# Reading an antibody interface on a plasmid stabilization protein

An arginine stands out on the largely helical site we are studying, a long, positively charged side chain among leucines and alanines. The site belongs to our target, a plasmid stabilization protein from Streptomyces, and the binder is an antibody Fv.

Target sequence: MTYGIVWEQTAVYAAARHLADDPAGLRQLLSAVDLLSGEPCPQGAAVFGSGLCRIHVGRYRVLYTLARDPGAVVILHVGRLG

Starting design: VH: QVQLQESGPGLVKPSETLSLTCTVSGFSDKNSWSHWVRQAPGKGLEWLGVITFLGITSYNTPFTSRLTISVDTSKNQFSLKLSSVTAADTAVYYCARDDANSNYHWGQGTLVTVSS VL: EIVLTQSPDFQSVTPKEKVTITCRASQSVDSELHWYQQKPDQSPKLLIKHASTLYSGIPSRFSGSGSGTDFTLTINSLEAEDAATYYCQQTGHSPYTFGQGTKLEIK

The two are predicted to dock like this:
């Protein structure tokens, strides 16, 4: 089953901040998020109550949730460690 | 077999806008980033900018006020507009795309001459 | 902006000899350094990605090494078809930048 990937605008802005100083890290981040379309709970994902999920990609954390009708991965936040 | 083809006018008058389109044919990774690079005659390569598949852009510093890169996913195209051109903008313009597996694809290049 | 300085600018080389081209970055780019070959009237051709990974279809006589600020492209046994201009490119920071190029000719 393939989920659509939907980015909230604030998450897009948070990701965009890293293009200047870490384009390679941003590339890894965007690629890992795309893989959620086929596996929304990959190995290493944290799942919290209320359906909130988190993955780590290098020094980034991505918070997302799974929506129904249609099934989608909704990207809520991107943070960087350090 | 991804192929990229630049198209647009080969001659542009000073002070006008240089406008090029890159058409992507064959299978291409939807997560690829789209770049423009140029090379003035007898000179080295100069990266102009990039647009990601989320629409995030970054432009080389001298071009931030004059350059716009955009994408039309329905036509499998991305574009370059460079305003207020001078003779210094005469170059071969290349489009390029790189995918998540670091496979790079370059167009053949198109010469754009800025002249009266 | 990261400046990449290649050395030498130009080299004339006998076939079958080893060629070394260096690229120095003004700041660390980790391993985000790539090598291209360009022949006259052609698009650049990727040789080495991420400092040391040989790109698909590229002959094994090409190799790359280094990390941080100092990088080397090596052609172990030069062939006539290797006459070209070589560029390094960094993608560790935006804007992406290229070195000024190294032109190789065959004696």
């Amino acid at each position: 089953m393939t989920y659509g990937i939907v980015w909230e605008q604030t998450a897009v802005y948070a990701a965009a901040r890293h293009l200047a100083d870490d384009p390679a890290g941003l590339r890894q981040l965007l690629s890992a998020v795309d893989l959620l379309s086929g596996e929304p709970c990959p190995q290493g994902a944290a799942v919290f109550g209320s359906g909130l999920c988190r993955i780590h990609v290098g020094r980034y954390r991505v918070l997302y949730t799974l929506a129904r009708d249609p099934g989608a991965v909704v990207i809520l936040h991107v943070g960087r460690l350090g | 077999q991804v192929q990229l083809q630049e198209s647009g006018p080969g001659l542009v008058k000073p002070s006008e806008t240089l406008s090029l389109t890159c058409t992507v044919s064959g299978f291409s990774d939807k997560n690829s980033w789209s770049h423009w690079v140029r090379q003035a005659p007898g000179k080295g390569l100069e990266w102009l900018g990039v647009i990601t598949f989320l629409g995030i852009t970054s432009y080389n510093t001298p071009f931030t006020s004059r350059l716009t890169i955009s994408v039309d996913t329905s036509k499998n195209q991305f574009s370059l507009k460079l305003s207020s051109v001078t003779a210094a903008d005469t170059a071969v313009y290349y489009c390029a795309r790189d995918d998540a597996n670091s496979n790079y694809h370059w167009g053949q290049g198109t010469l754009v001459t800025v002249s009266s | 902006e990261i400046v990449l300085t290649q050395s030498p600018d130009f080299q004339s080389v006998t076939p079958k000899e080893k060629v070394t081209i260096t690229c120095r970055a003004s700041q660390s780019v980790d391993s985000e350094l790539h090598w291209y070959q360009q022949k006259p009237d052609q698009s650049p051709k990727l040789l080495i990605k991420h400092a040391s990974t040989l790109y698909s279809g590229i002959p094994s006589r090409f190799s790359g090494s280094g990390s941080g600020t100092d990088f080397t492209l090596t052609i172990n046994s030069l062939e006539a078809e290797d006459a070209a201009t070589y560029y390094c490119q960094q993608t560790g920071h935006s804007p992406y930048t290229f070195g000024q190029g190294t032109k190789l000719e065959i004696k």

Every structure and every shift in binding here comes from computation, not experiment. Binder residues carry H: or L: for the heavy or light chain, while target residues, such as that arginine, R27, have no prefix. Numbering is sequential along each chain. Each design is built on the best one so far, the baseline, and compared with it.

## The leucine patch and its borders

In the starting design, H:W33 in CDR-H1 lies against L19, L26, R27 and L30, and H:L54 in CDR-H2 touches W7. What happens with H:W33M and H:L54V?

Result: This is a far poorer predicted binder, with no reliable placement on the target. A slender methionine probably cannot replace the broad tryptophan ring, though the valine may also contribute.

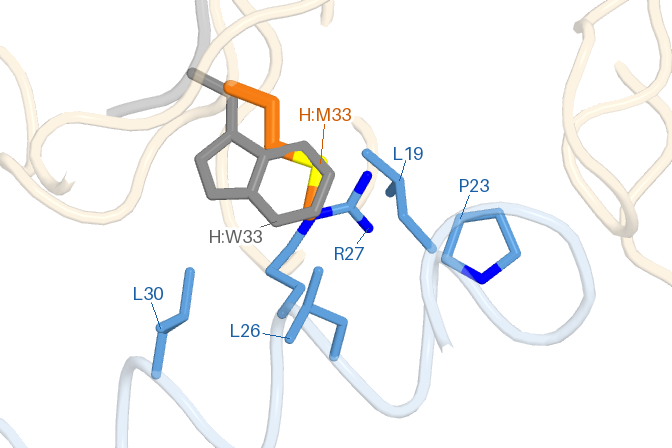
H:W33M is shown with the old side chain gray, the new one orange, and target residues L19, P23, L26, R27 and L30 blue. Only one of the repeated predictions is pictured each time, with dashes for its possible hydrogen bonds; the text counts only contacts that most of the models share.

L:S94 in CDR-L3 touches A20, and their backbones share a hydrogen bond. What if L:S94G accompanies H:L54V, the same change beside W7?

Result: The pair gives a poorer predicted binder. The valine reaches W7 and L30, while glycine keeps the hydrogen bond but loses the packing against A20. H:I56 also exchanges V12 and L19 for A15. Trimming two side chains may loosen the fit.

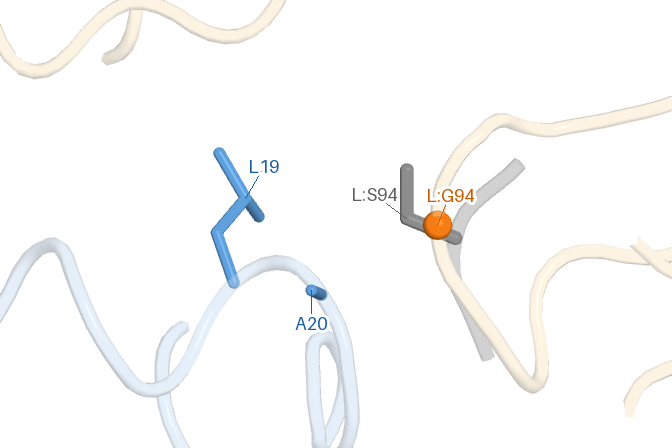
L:S94G appears beside target residues L19 and A20.

H:S58 in CDR-H2 touches L19, the backbone of H:D99 in CDR-H3 hydrogen-bonds to R27, and L:T91 in CDR-L3 grazes P23 and A24. How do H:S58Q, H:D99F and L:T91L fare?

Result: They make a much poorer predicted binder whose position on the target is uncertain. Three larger side chains may crowd the interface, but there are no dependable contacts to check.

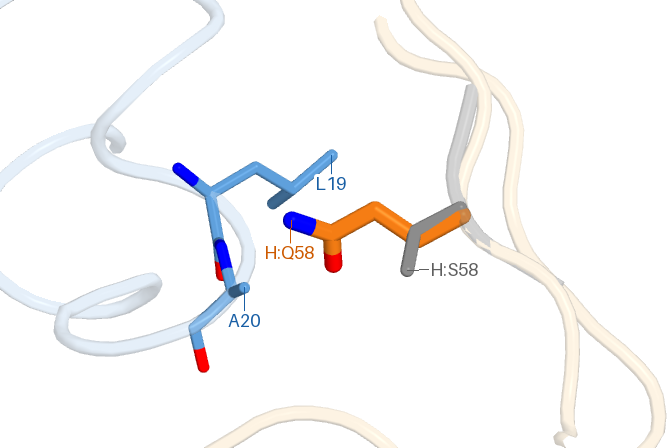
H:S58Q is overlaid on the baseline pose near L19 and A20.

H:N31 in CDR-H1 touches and hydrogen-bonds to D34, and L:S94 still rests on A20. What do H:N31V and L:S94I do?

Result: We get a better predicted binder, which becomes the baseline. Valine still touches D34, without the hydrogen bond. Isoleucine keeps the backbone bond to A20 and reaches L19 and P23, as CDR-H2 rearranges its contacts. Covering those nonpolar residues plausibly helps, though neither change is tested alone.

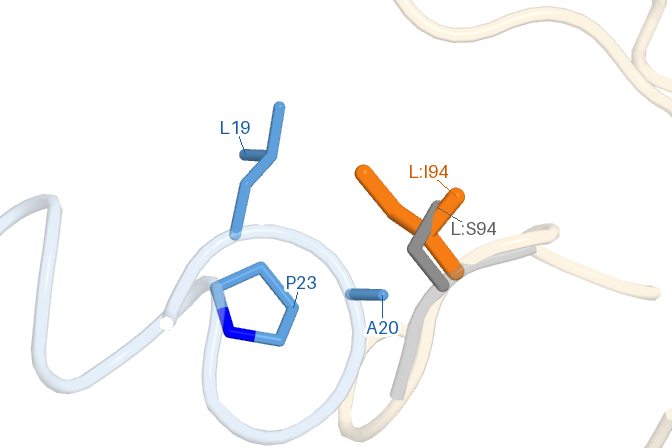
L:S94I is drawn with L19, A20 and P23.

H:I56 in CDR-H2 now sits against V12 and A16, while L:H93 in CDR-L3 only brushes A20, D21 and P23. Where do H:I56M and L:H93K take us?

Result: This design is a better predicted binder, and both changes carry forward. Methionine meets A15, A16 and L30, and lysine hydrogen-bonds to the backbone of D21. A flexible chain may settle more easily over the small alanines, and the new bond may secure the edge.

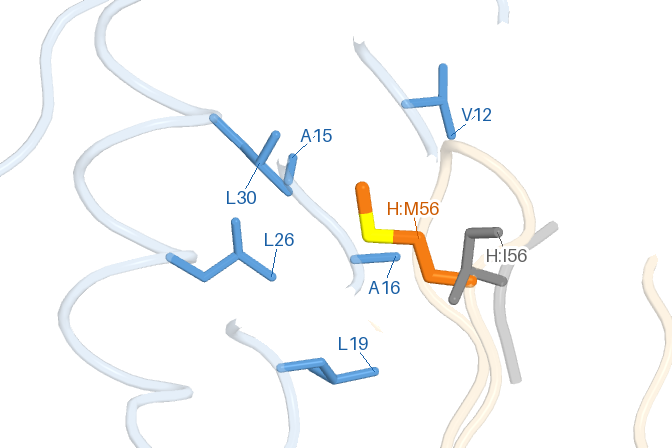
H:I56M is shown among V12, A15, A16, L19, L26 and L30.

## Along the helices, around R27

Neither H:K30 in CDR-H1 nor H:S102 in CDR-H3 touches the target consistently. What follows from H:K30R and H:S102G?

Result: As a predicted binder it is about level with the baseline, which stays. Arginine forms a salt bridge with D34, but the backbone bond from H:D99 to R27 disappears. The gain and loss may cancel.

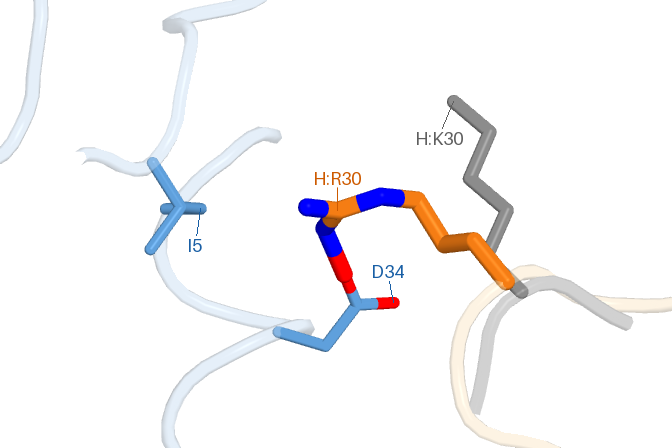
H:K30R appears with target residues I5 and D34.

H:W33 currently spans L19, P23, L26, R27 and L30, and L:E32 in CDR-L1 touches A24. What should we expect from H:W33S with L:E32D?

Result: A far poorer predicted binder emerges, and the complex cannot be modelled with confidence. Serine probably leaves a hollow where the ring was, and the shorter aspartate may also fall short of A24.

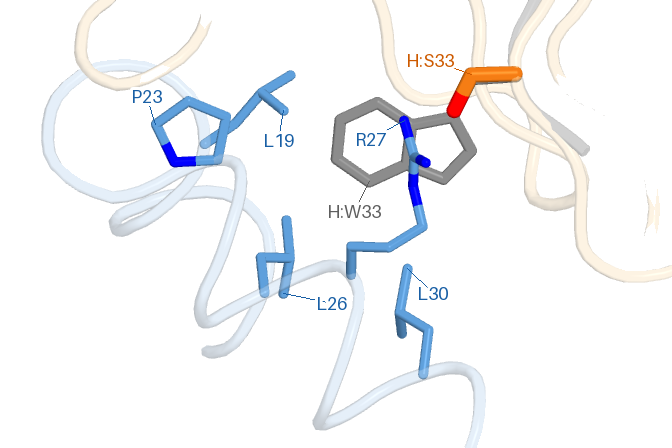
H:W33S is laid onto the baseline pose among L19, P23, L26, R27 and L30.

H:M56 contacts A15, A16 and L30, while L:I94 covers L19, A20 and P23. How does the site receive H:M56F and L:I94L?

Result: The design is a poorer predicted binder. Leucine preserves the isoleucine's contacts, including the backbone bond, whereas phenylalanine lies on V12, A16 and L26. The rigid ring may fit less well, although leucine's different shape could matter too.

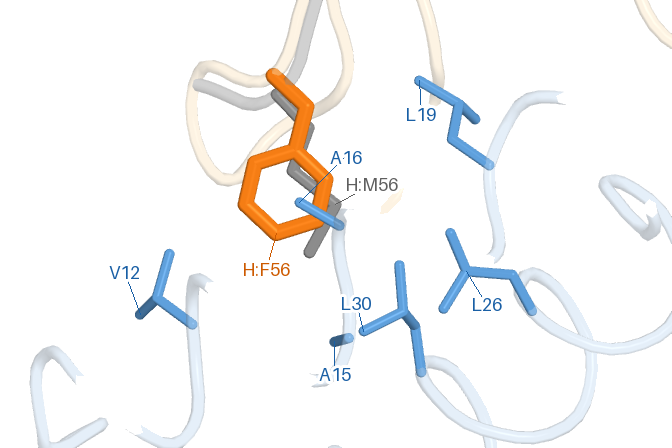
H:M56F is drawn with V12, A15, A16, L19, L26 and L30.

H:S32 in CDR-H1 has no lasting target contact, and H:D98 in CDR-H3 forms a salt bridge with R27. What comes of H:S32Y plus H:D98S?

Result: Together they yield a much poorer predicted binder, with no trustworthy pose. Serine cannot balance the charge of R27, making the lost aspartate the likelier cause.

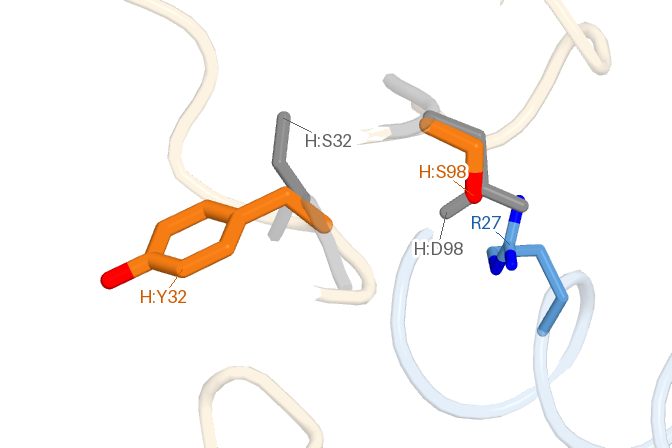
H:D98S and H:S32Y are superimposed on the baseline pose with R27.

H:W33 lies across the leucines, P23 and R27, and L:Y96 in CDR-L3 also touches P23. What about H:W33Y with L:Y96I?

Result: This is a far poorer predicted binder, and its placement is unresolved. All three replacements of H:W33 are smaller and fare badly, suggesting that the full ring system matters, though each comes with a second change.

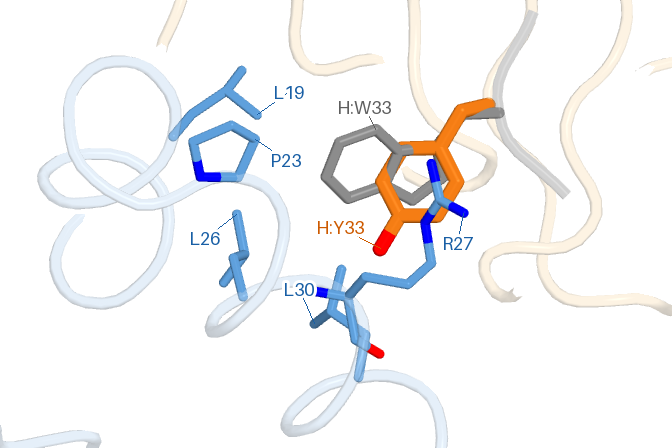
H:W33Y is overlaid on the baseline pose beside L19, P23, L26, R27 and L30.

H:K30 and H:S32 lack steady target contacts, and L:T91 only skims P23 and A24. What if we combine H:K30R, H:S32Y and L:T91V?

Result: The combination is a better predicted binder and becomes the baseline. Arginine makes the salt bridge to D34 and adds a hydrogen bond to S37, and this time H:D99 keeps its bond. Tyrosine has no steady contact, valine grazes P23, and H:W33 loses L19, P23 and L26. The polar links may explain the gain, but H:K30R brings none when paired with H:S102G, so its companions may matter. Since H:S32Y is tolerated here, suspicion of H:D98S grows.

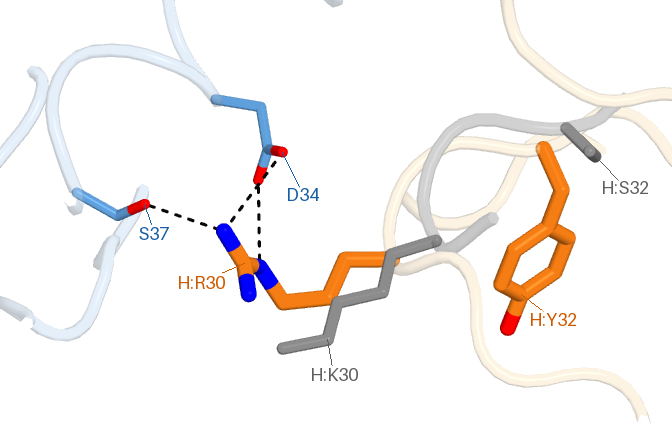
H:K30R and H:S32Y are shown with D34 and S37.

## Where CDR-H2 meets L19, L30 and W7

Within CDR-H2, H:V50 just reaches L19 and H:F53 rests on L30. What is the effect of H:V50L and H:F53L?

Result: They produce a poorer predicted binder. Both positions keep their partners, H:V31 gains L30, and H:W33 regains L19 and P23, so the contacts do not explain the decline.

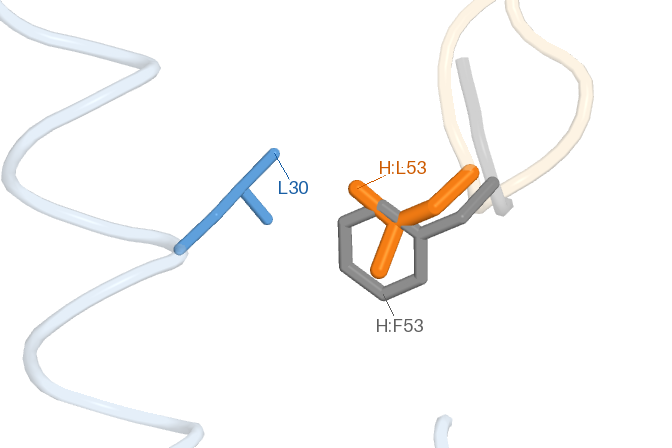
H:F53L appears next to the target's L30.

With H:V50 still brushing L19 and H:L54 against W7, how do H:V50I and H:L54I compare?

Result: This too is a poorer predicted binder. Both keep their partners, while H:M56 trades V12 for L26. Valine and isoleucine both branch next to the backbone, which may suit H:54 badly, but neither is tried alone.

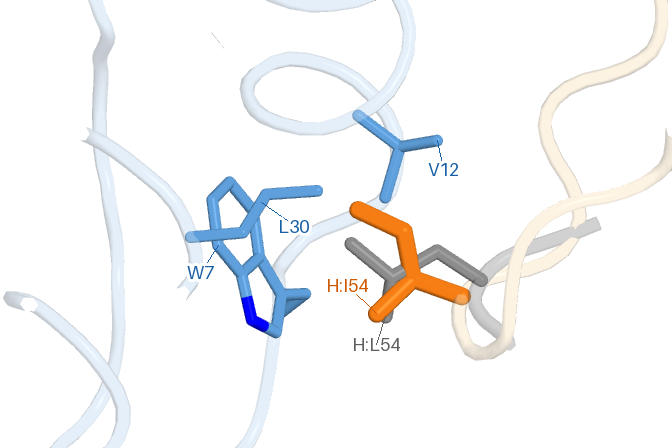
H:L54I is drawn with W7, V12 and L30.

## The polar contacts and the turn at A20

H:R30 bonds to D34 and S37, L:K93 bonds to the D21 backbone, and L:I94 lies on L19 and A20. What happens with H:R30Q, L:K93R and L:I94F?

Result: The outcome is a far poorer predicted binder. Glutamine and the new arginine make only glancing contacts, while phenylalanine keeps the backbone bond and covers L19, A20 and P23. Losing a salt bridge and two hydrogen bonds is the likely cost, though the bulky ring may add to it.

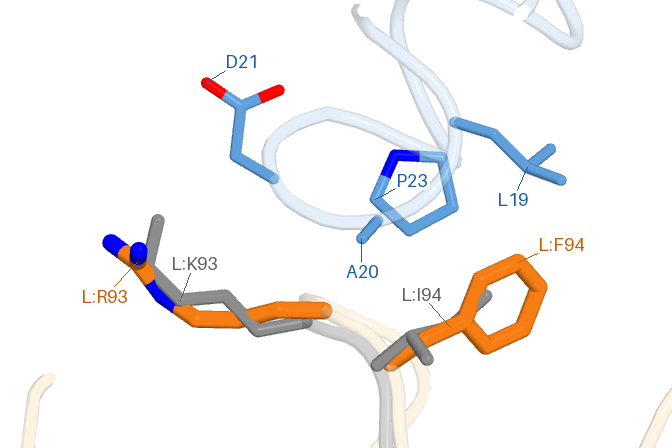
L:I94F and L:K93R are shown beside L19, A20, D21 and P23.

H:F53 touches L30, and H:S58 touches L19. What do H:F53Y and H:S58R bring?

Result: The design is a roughly equal predicted binder, so the baseline stands. Tyrosine stays on L30, and arginine lies along L19 and A20 and hydrogen-bonds to the A16 backbone. The cost of immobilizing a long, charged side chain may offset that bond.

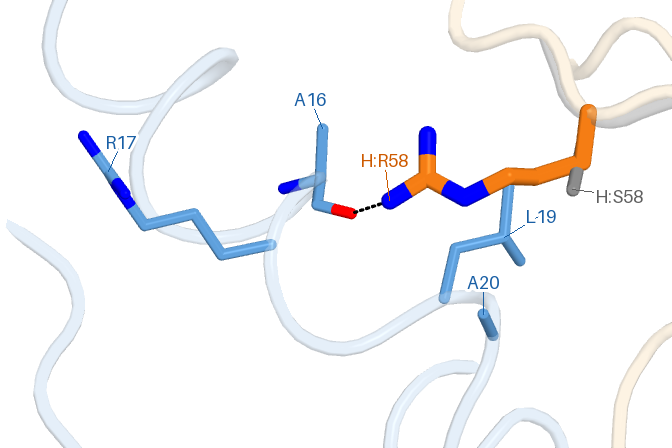
H:S58R appears with A16, R17, L19 and A20.

In CDR-H3, H:D98 pairs with R27, and H:A100 lightly touches R27 and S31. How do H:D98S and H:A100S turn out?

Result: We get a much poorer predicted binder with no dependable pose. Both designs containing H:D98S behave this way despite different companions, which points to the lost salt bridge.

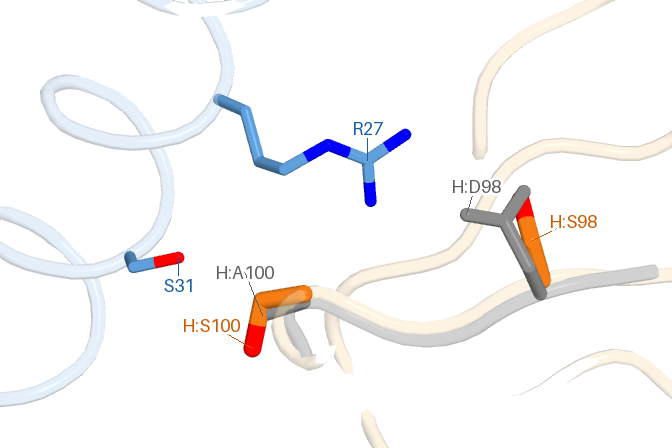
H:A100S and H:D98S are laid onto the baseline pose near R27 and S31.

## The whole interface

The best design overall carries H:K30R, H:N31V, H:S32Y, H:I56M, L:T91V, L:H93K and L:S94I. It is a far better predicted binder than the starting design, and its interface is modelled with confidence.

Final design: VH: QVQLQESGPGLVKPSETLSLTCTVSGFSDRVYWSHWVRQAPGKGLEWLGVITFLGMTSYNTPFTSRLTISVDTSKNQFSLKLSSVTAADTAVYYCARDDANSNYHWGQGTLVTVSS VL: EIVLTQSPDFQSVTPKEKVTITCRASQSVDSELHWYQQKPDQSPKLLIKHASTLYSGIPSRFSGSGSGTDFTLTINSLEAEDAATYYCQQVGKIPYTFGQGTKLEIK

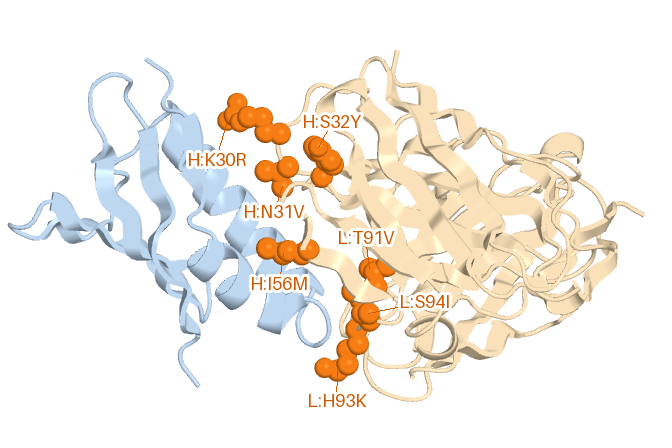
The final complex shows the target in pale blue, the binder in pale orange, and the side chains that differ from the start as orange spheres.

What, then, does this target want? Because the changes always come in groups, preferences at single positions are inferences. Around R27, the predictions favor tryptophan at H:33, a negative charge at H:98 and an intact backbone bond from H:99. Over the nonpolar surface, they favor phenylalanine at H:53 on L30, leucine at H:54 on W7, flexible methionine at H:56 on V12, A15 and A16, and isoleucine at L:94 on L19 and A20. At the edges, they favor arginine at H:30 reaching D34 and S37, valine beside it at H:31, and lysine at L:93 reaching the D21 backbone.

The predictions argue against shrinking H:W33, removing the charged partners of R27 or D34, branching next to the backbone at H:54, and placing phenylalanine at H:56 or L:94.